# Tuning a nanobody against a rhodanese-like protein

The target was a rhodanese-like domain-containing protein from Burkholderiales, possibly a single domain of it.

Target sequence: MTRISAKEAQQLQAQGAVVVDTRTEKEFKAKRIRGAVLAAYMEKSLKDVAFNAAQDDFQAFDKVSLDKTKPVIFACNGAECWKSYKAAKVAAAKGFKSVYWLRGGLPEWDAGGLPTEGG

Starting nanobody: QVQLVETGGGLVQAGGSLRLSCAASGSTYSIYAMGWFRQAPGKEREFVATILWDDGGTYYADSVKGRFTISRDNGKNMVYLQMHSLKPEDTAIYYCAAYVRLSGYDYSGKIYWGQGTQVTVSS

In silico complex, binder last:
């Protein structure tokens, strides 16, 4: 997977990449990256790069039914949110070919003046 | 609490330059970005530029790209807006903004605002 900025995420999204919001439904409804789809990551594993994905529940991602050949971008609430990192690792293990991680999440996107939805 | 103080506004002829400064004080350790907005008479406040605190990434409104440069001094909690090739359309009150991470379940943050500094560009 590749770490990207919000500026890079916007460019990829304009070219057809899908932004996946890994936060809760409540957070998604209140404010989100424009055009993002929700796939809540239910985190129980330790906040560690060697996390045990079997402890977590990311079935919501399977239900989104995305094309594995198309770029996918995972986002959360910034650097302290592990959900988007873990989601990206799981998607790569499922055979997604172009997996991106927007580490700065919605906070970076919003601070950059980029379009949001919700409310 | 974060307090923001803008300086550097004033009157300048079209084509001229100004440099705005903004100092942040208070509980600044949670700032993740600082930037500038502006509000012209009869218009809504609009985004101008932002700089990220961790990696220095910058964002600009299309109307100011190539003319304005945002920069920072993290050691002094300062952000600067260098404005060149000023136009009458740039006339506005310029507001400093600080983006602060909130703790808890919601990391979307809060924006703190300065009182603003007037920039007037005469033809």
């Amino acid at each position: 997977m590749t770490r990207i900025s919000a500026k890079e995420a916007q460019q990829l999204q304009a070219q057809g990449a899908v932004v996946v919001d890994t936060r809760t439904e409540k957070e998604f409804k209140a404010k989100r990256i424009r055009g993002a789809v929700l796939a809540a990551y239910m985190e129980k594993s330790l906040k560690d790069v060697a996390f045990n994905a079997a402890q977590d529940d990311f079935q919501a991602f399977d239900k989104v039914s995305l094309d594995k050949t198309k770029p996918v971008i995972f986002a959360c609430n910034g650097a302290e949110c592990w959900k988007s990192y873990k989601a990206a690792k799981v998607a790569a293990a499922k055979g997604f070919k172009s997996v991106y991680w927007l580490r700065g999440g919605l906070p970076e996107w919003d601070a950059g003046g980029l379009p949001t939805e919700g409310g | 609490q974060v307090q923001l103080v803008e300086t550097g506004g004033g009157l300048v002829q079209a084509g001229g330059s100004l440099r705005l400064s903004c100092a942040a004080s208070g509980s600044t350790y949670s700032i993740y970005a600082m930037g500038w907005f502006r509000q012209a008479p009869g218009k809504e406040r609009e985004f101008v530029a932002t700089i990220l605190w961790d990696d220095g990434g910058t964002y600009y409104a299309d109307s100011v790209k190539g003319r304005f440069t945002i920069s920072r001094d993290n050691g002094k909690n300062m952000v600067y807006l260098q404005m060149h090739s000023l136009k009458p359309e740039d006339t506005a009150i310029y507001y400093c903004a600080a983006y602060v991470r909130l703790s808890g379940y919601d990391y979307s943050g809060k924006i703190y605002w300065g009182q603003g500094t007037q920039v007037t560009v005469s033809s």

The starting design sat mainly against the target's L106–G112 helix. The binder's Y32, in CDR1, lay on P107, and framework F47 covered G112 and G113. In CDR2, L52 rested on E108, T50 hydrogen-bonded to A111's backbone, and T58 made a backbone hydrogen bond to K7. Y59 contacted A6, K7 and G112, with hydrogen bonds to K7's backbone and E108. In CDR3, Y99 met A111, Y107 met N77, and D106 lay near the similarly charged E27.

Structures and outcomes were all computed, with each effect judged by a prediction model's interface score and nothing measured in a lab. Numbering is sequential along each chain rather than by an antibody scheme. Every swap was in the binder, and each trial was compared with the parent, the best design so far.

## Trial 1: L52->N and Y59->F

With L52->N and Y59->F, the modelled interaction got far weaker, and no reliable pose emerged. Asparagine offered less hydrophobic surface to the target's E108, while phenylalanine lacked tyrosine's hydrogen-bonding hydroxyl. Either CDR2 change could have been responsible.

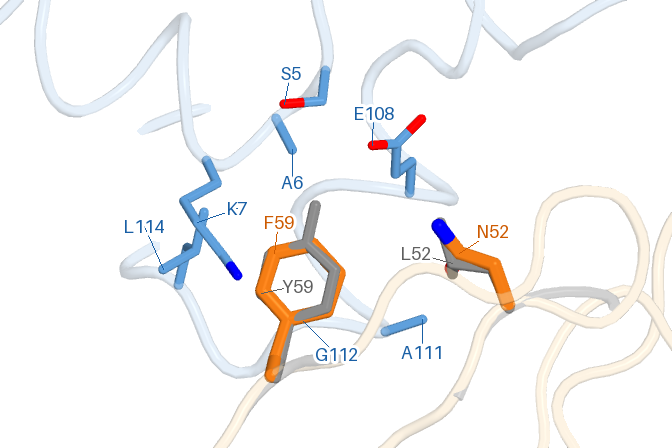
Y59->F and L52->N near target K7 and E108, overlaid on the parent's pose, with old side chains gray, new ones orange and target residues blue. These views use one predicted model apiece and draw its polar contacts as dashes; the text goes by what most predictions agree on, which may be fewer bonds.

## Trial 2: Y59->S and Y107->Q

Y59->S with Y107->Q ranked far worse, leaving the binder's position uncertain. Serine kept a hydroxyl but was probably too short to span the target's A6, K7, E108 and G112. Glutamine simultaneously removed the ring lying against target N77.

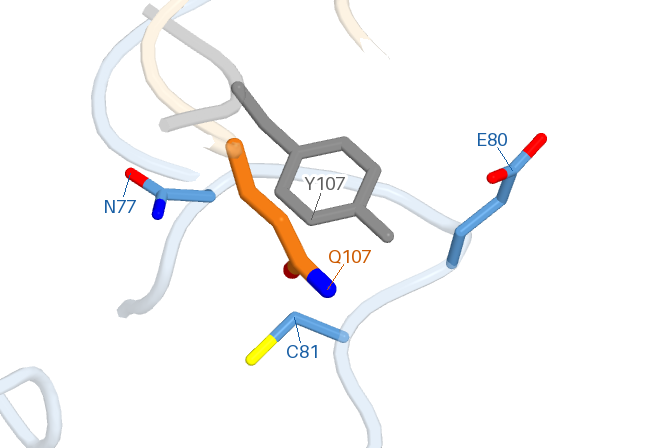
Y107->Q beside target N77, E80 and C81.

## Trial 3: Y32->F and T50->L

The calculation strongly disfavored Y32->F with T50->L and found no convincing pose. Phenylalanine retained a ring that could cover the target's P107. Leucine, however, was bulkier than threonine and had no hydroxyl to offer the backbone of target A111. That was a plausible cost, though never tested alone.

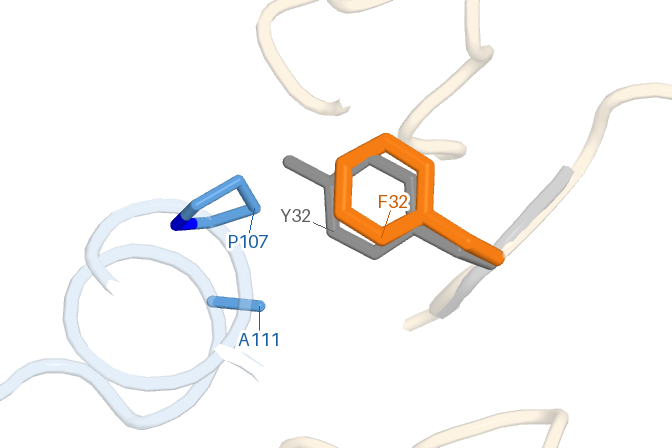
Y32->F near target P107 and A111, overlaid on the parent's pose.

## Trial 4: A33->L and Y59->W

A33->L plus Y59->W was predicted to bind far worse, with no dependable placement. CDR1's A33 had only grazed the target's A111, and leucine may have crowded that spot. Tryptophan remained aromatic, but its shape and differently placed donor may not have suited target K7 and E108.

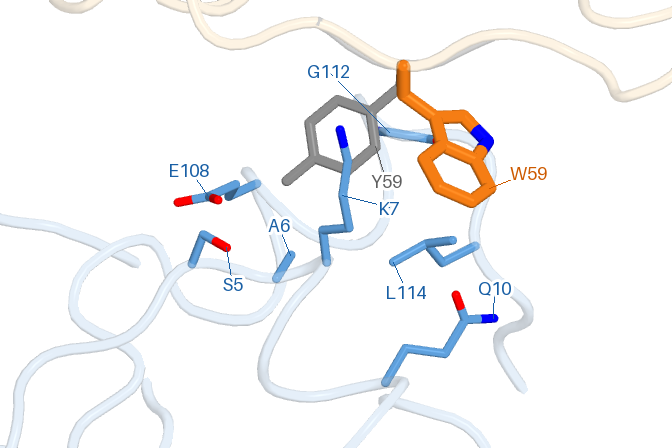
Y59->W among target A6, K7, E108 and G112, overlaid on the parent's pose.

## Trial 5: G104->S and D106->S

Two CDR3 swaps, G104->S and D106->S, made the modelled interaction stronger and were carried forward. The binder's G104 had lacked a steady contact, whereas S104 rested on the target's E80. Neutral S106 only brushed target E27 and N77. The binder's R101 also gained a hydrogen bond to N77's backbone and contact with P107. The loop may have settled more snugly, but neither serine could be credited alone.

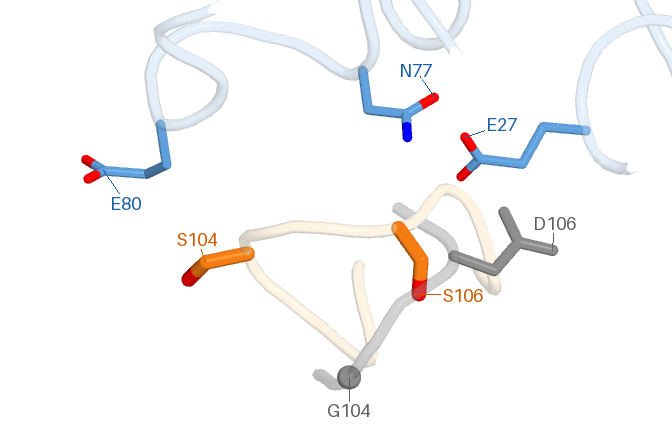
D106->S and G104->S with target E27, N77 and E80.

## Trial 6: Y59->V and S106->N

Y59->V with S106->N was far inferior by the score, and the pose became uncertain. In this parent, Y59 hydrogen-bonded to the target's E108 and the backbones of both A6 and K7, a role valine's short, nonpolar side chain was ill suited to fill. S106 had little contact to lose, making position 59 the likelier cause.

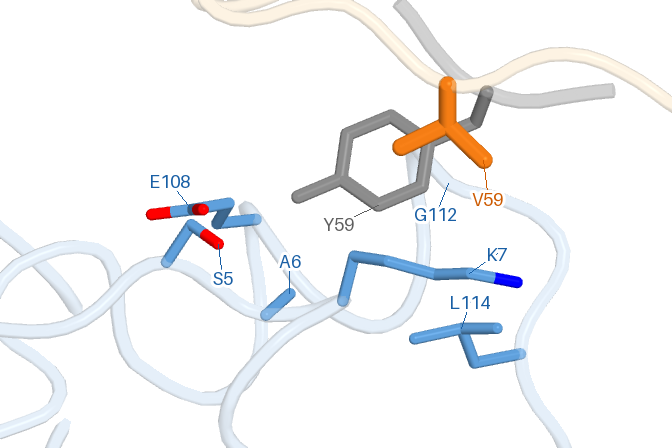
Y59->V near target A6, K7, E108 and G112.

## Trial 7: A33->L and Y59->E

Pairing A33->L with Y59->E ranked far worse and gave no trustworthy pose. Glutamate might have complemented the target's K7, but it also removed the ring and brought negative charge toward target E108. Leucine again added bulk beside target A111.

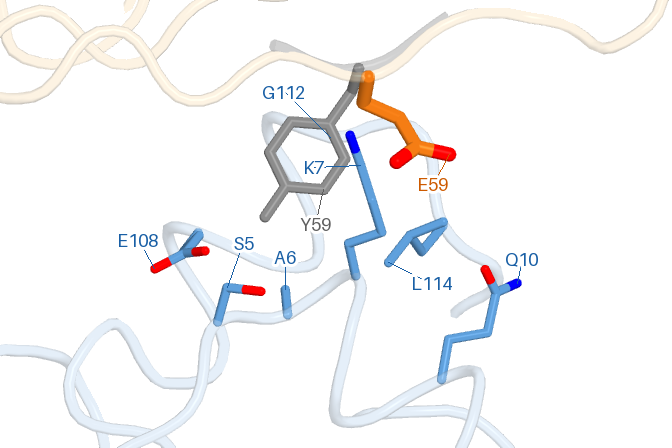
Y59->E near target K7 and E108, overlaid on the parent's pose.

## Trial 8: Y32->L and S104->N

After Y32->L and S104->N, predicted binding was much worse, with no clear docking position. Aromatic rings often sit well against proline, so leucine may have been a poorer partner for the target's P107. Asparagine also put a larger group where serine had met target E80.

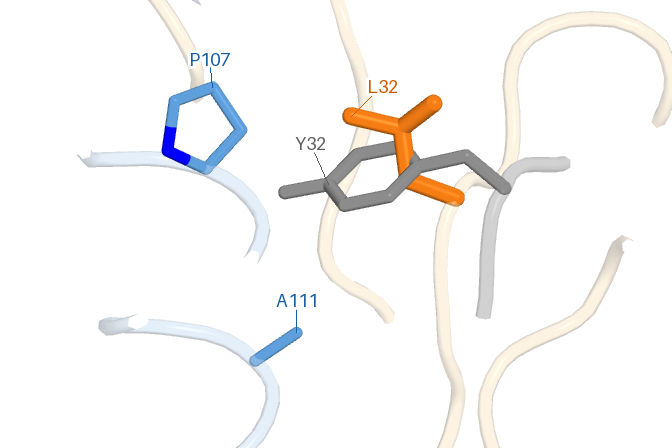
Y32->L beside target P107 and A111.

## Trial 9: Y32->L and L52->K

Y32->L with L52->K was heavily disfavored by the calculation, which could not place the binder reliably. Lysine could in principle have paired with the target's E108, where leucine had rested. Any such attraction did not rescue a variant that also lacked the ring over target P107.

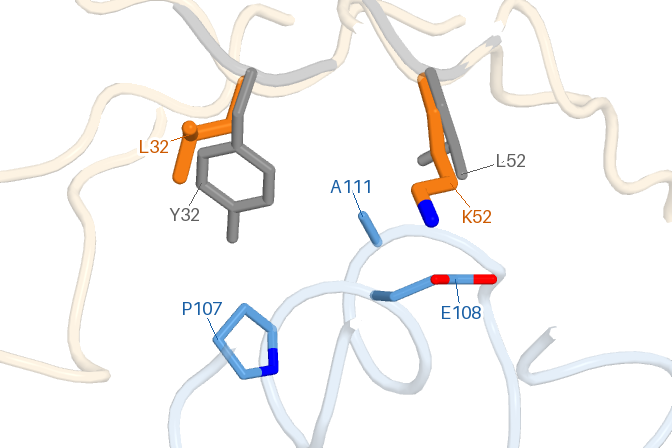
Y32->L and L52->K near target P107 and E108, overlaid on the parent's pose.

## Trial 10: W53->T and Y99->R

W53->T with Y99->R was superior by the score and became the parent. Arginine kept tyrosine's contact with the target's A111 and also lay against D110, forming a salt bridge. CDR2 position 53 had no steady contact before or after, and the binder's R101 lost its contact with target P107. The new charge pair was the likeliest benefit, although an indirect effect of threonine remained possible.

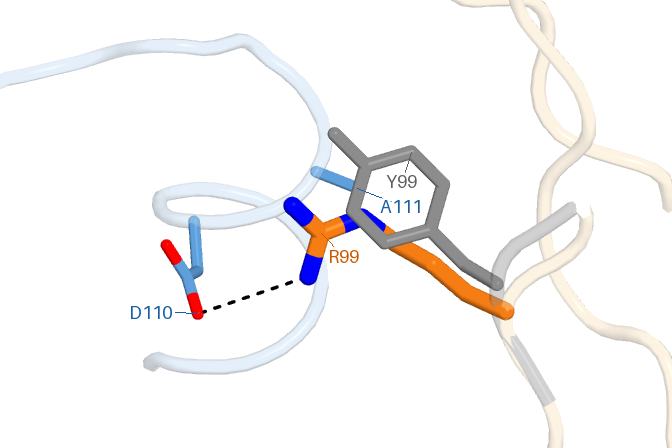
Y99->R with target D110 and A111.

## Trial 11: Y32->F and Y59->L

The modelled interaction became much weaker with Y32->F and Y59->L. F32 still covered the target's P107. L59, however, kept only target G112, losing tyrosine's contacts and hydrogen bonds with A6, K7 and E108. Neighboring T58 lost its backbone bond to K7 too.

Elsewhere, the binder's R101 regained target P107 and Y105 met E80, while R99 came near the target's similarly positive K31. The losses pointed mainly to position 59, suggesting that hydrophobic bulk alone could not replace tyrosine.

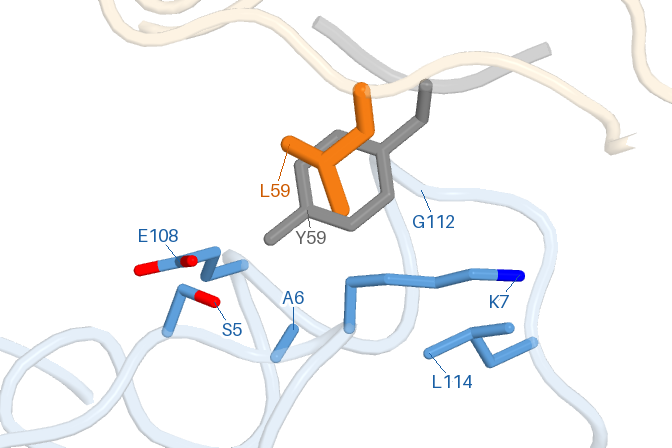
Y59->L among target A6, K7, E108 and G112.

## Trial 12: Y105->D and S106->E

Y105->D with S106->E was predicted to bind better, and both swaps were kept. The binder's Y105 had only skimmed the target's N77, whereas D105 made a backbone hydrogen bond to it. Y32 gained a hydrogen bond to the backbone of target P107.

Like serine, E106 just brushed target E27 and N77, so its contacts did not explain the gain. With an acid back at this position, charge relief looked a doubtful explanation for trial 5.

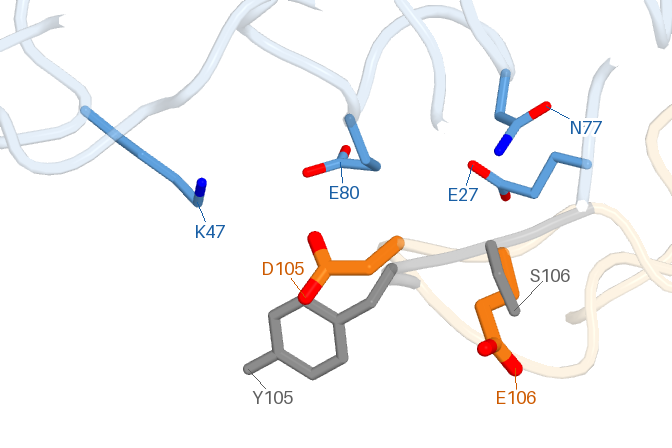
Y105->D and S106->E near target E27, K47, N77 and E80.

## Trial 13: L52->Y and S104->A

L52->Y with S104->A ranked much worse, and the binder adopted a different pose. Y52 lay against the target's A14 and R34 instead of E108, while A104 faintly touched K29, having left E80. A ring may have been too bulky at 52, or serine's hydroxyl may have mattered at 104.

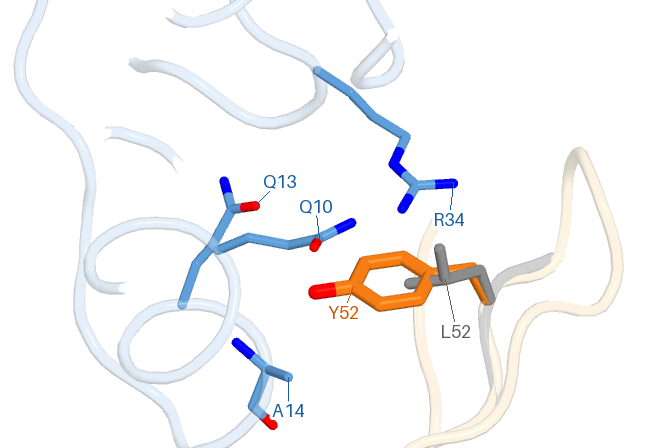
L52->Y near target A14 and R34, with the old binder overlaid on the new pose.

## Trial 14: Y59->R and Y107->T

The calculation strongly disfavored Y59->R with Y107->T, yielding no credible pose. By now the parent's Y107 contacted the target's N77, L106, P107 and D110 and hydrogen-bonded to D110, a span probably beyond threonine. Arginine at 59 offered a partner for target E108, but also put positive charge near K7.

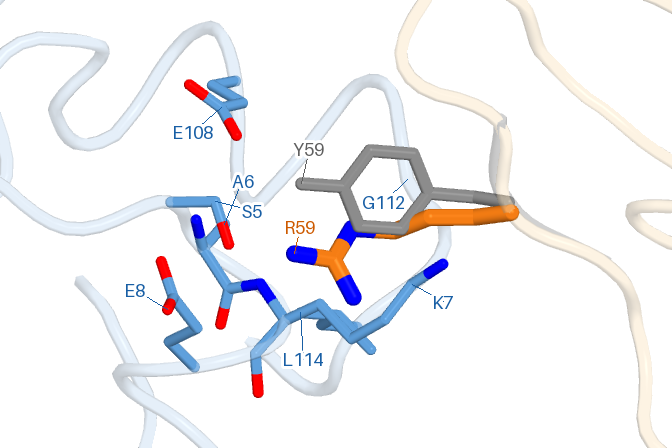
Y59->R near target K7 and E108, overlaid on the parent's pose.

## Trial 15: L52->K and Y107->Q

L52->K with Y107->Q proved far inferior by the score, without a well-defined pose. Glutamine could still hydrogen-bond, but lacked the broad face that had covered the target's L106 and P107. Lysine again replaced the leucine on target E108, so the two effects could not be separated.

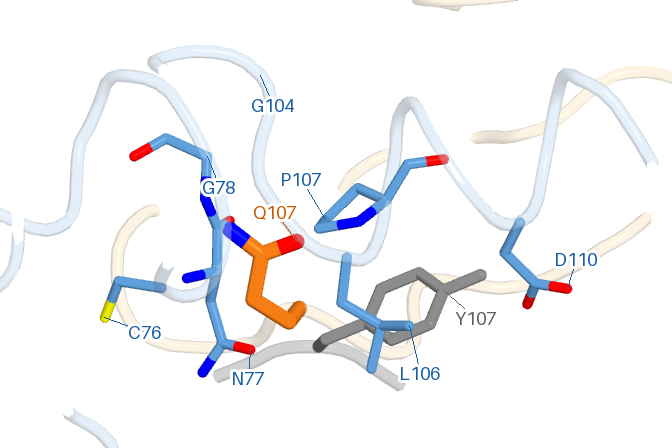
Y107->Q near target N77, L106, P107 and D110, overlaid on the parent's pose.

## What this target wants

The best design came from trial 12 and carried W53->T, Y99->R, G104->S, Y105->D and D106->E relative to the start. It ranked far better than the starting design and had a confidently predicted interface.

Final nanobody: QVQLVETGGGLVQAGGSLRLSCAASGSTYSIYAMGWFRQAPGKEREFVATILTDDGGTYYADSVKGRFTISRDNGKNMVYLQMHSLKPEDTAIYYCAARVRLSSDEYSGKIYWGQGTQVTVSS

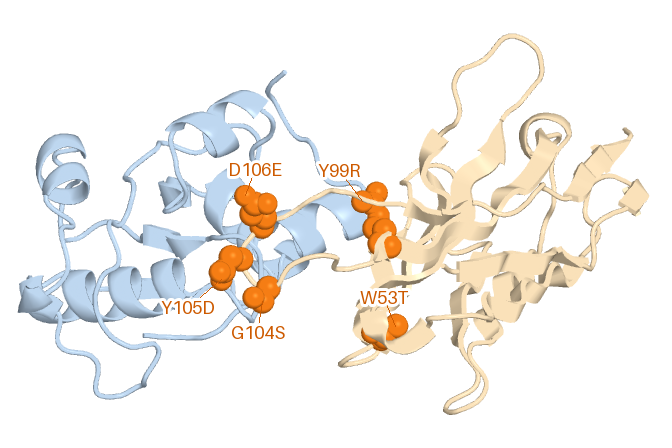
The final complex, with the target pale blue, the binder pale orange and side chains that differ from the start as orange spheres.

The predictions favor three binder tyrosines, each combining a ring with hydrogen bonding: Y59 across the target's A6, K7, E108 and G112, Y32 on P107, and Y107 between N77 and D110. Around them, they favor keeping compact, polar T50 at target A111 and hydrophobic L52 on E108. F47 on the target's G112 and G113, and T58's backbone bond to K7, were retained but never varied.

In CDR3, the predictions favor positive R99 facing the target's D110, small, polar S104 at E80, and hydrogen bonds from R101 and D105 to N77. Binder position 106 accepted serine or glutamate, and 53 made no steady contact.

They argue against replacing those three tyrosines, enlarging the binder's A33 or T50, or trading L52 for a polar, charged or aromatic residue. Because every swap came with a partner, these preferences are inferences, best supported at Y59, where every replacement belonged to a variant predicted to bind far worse.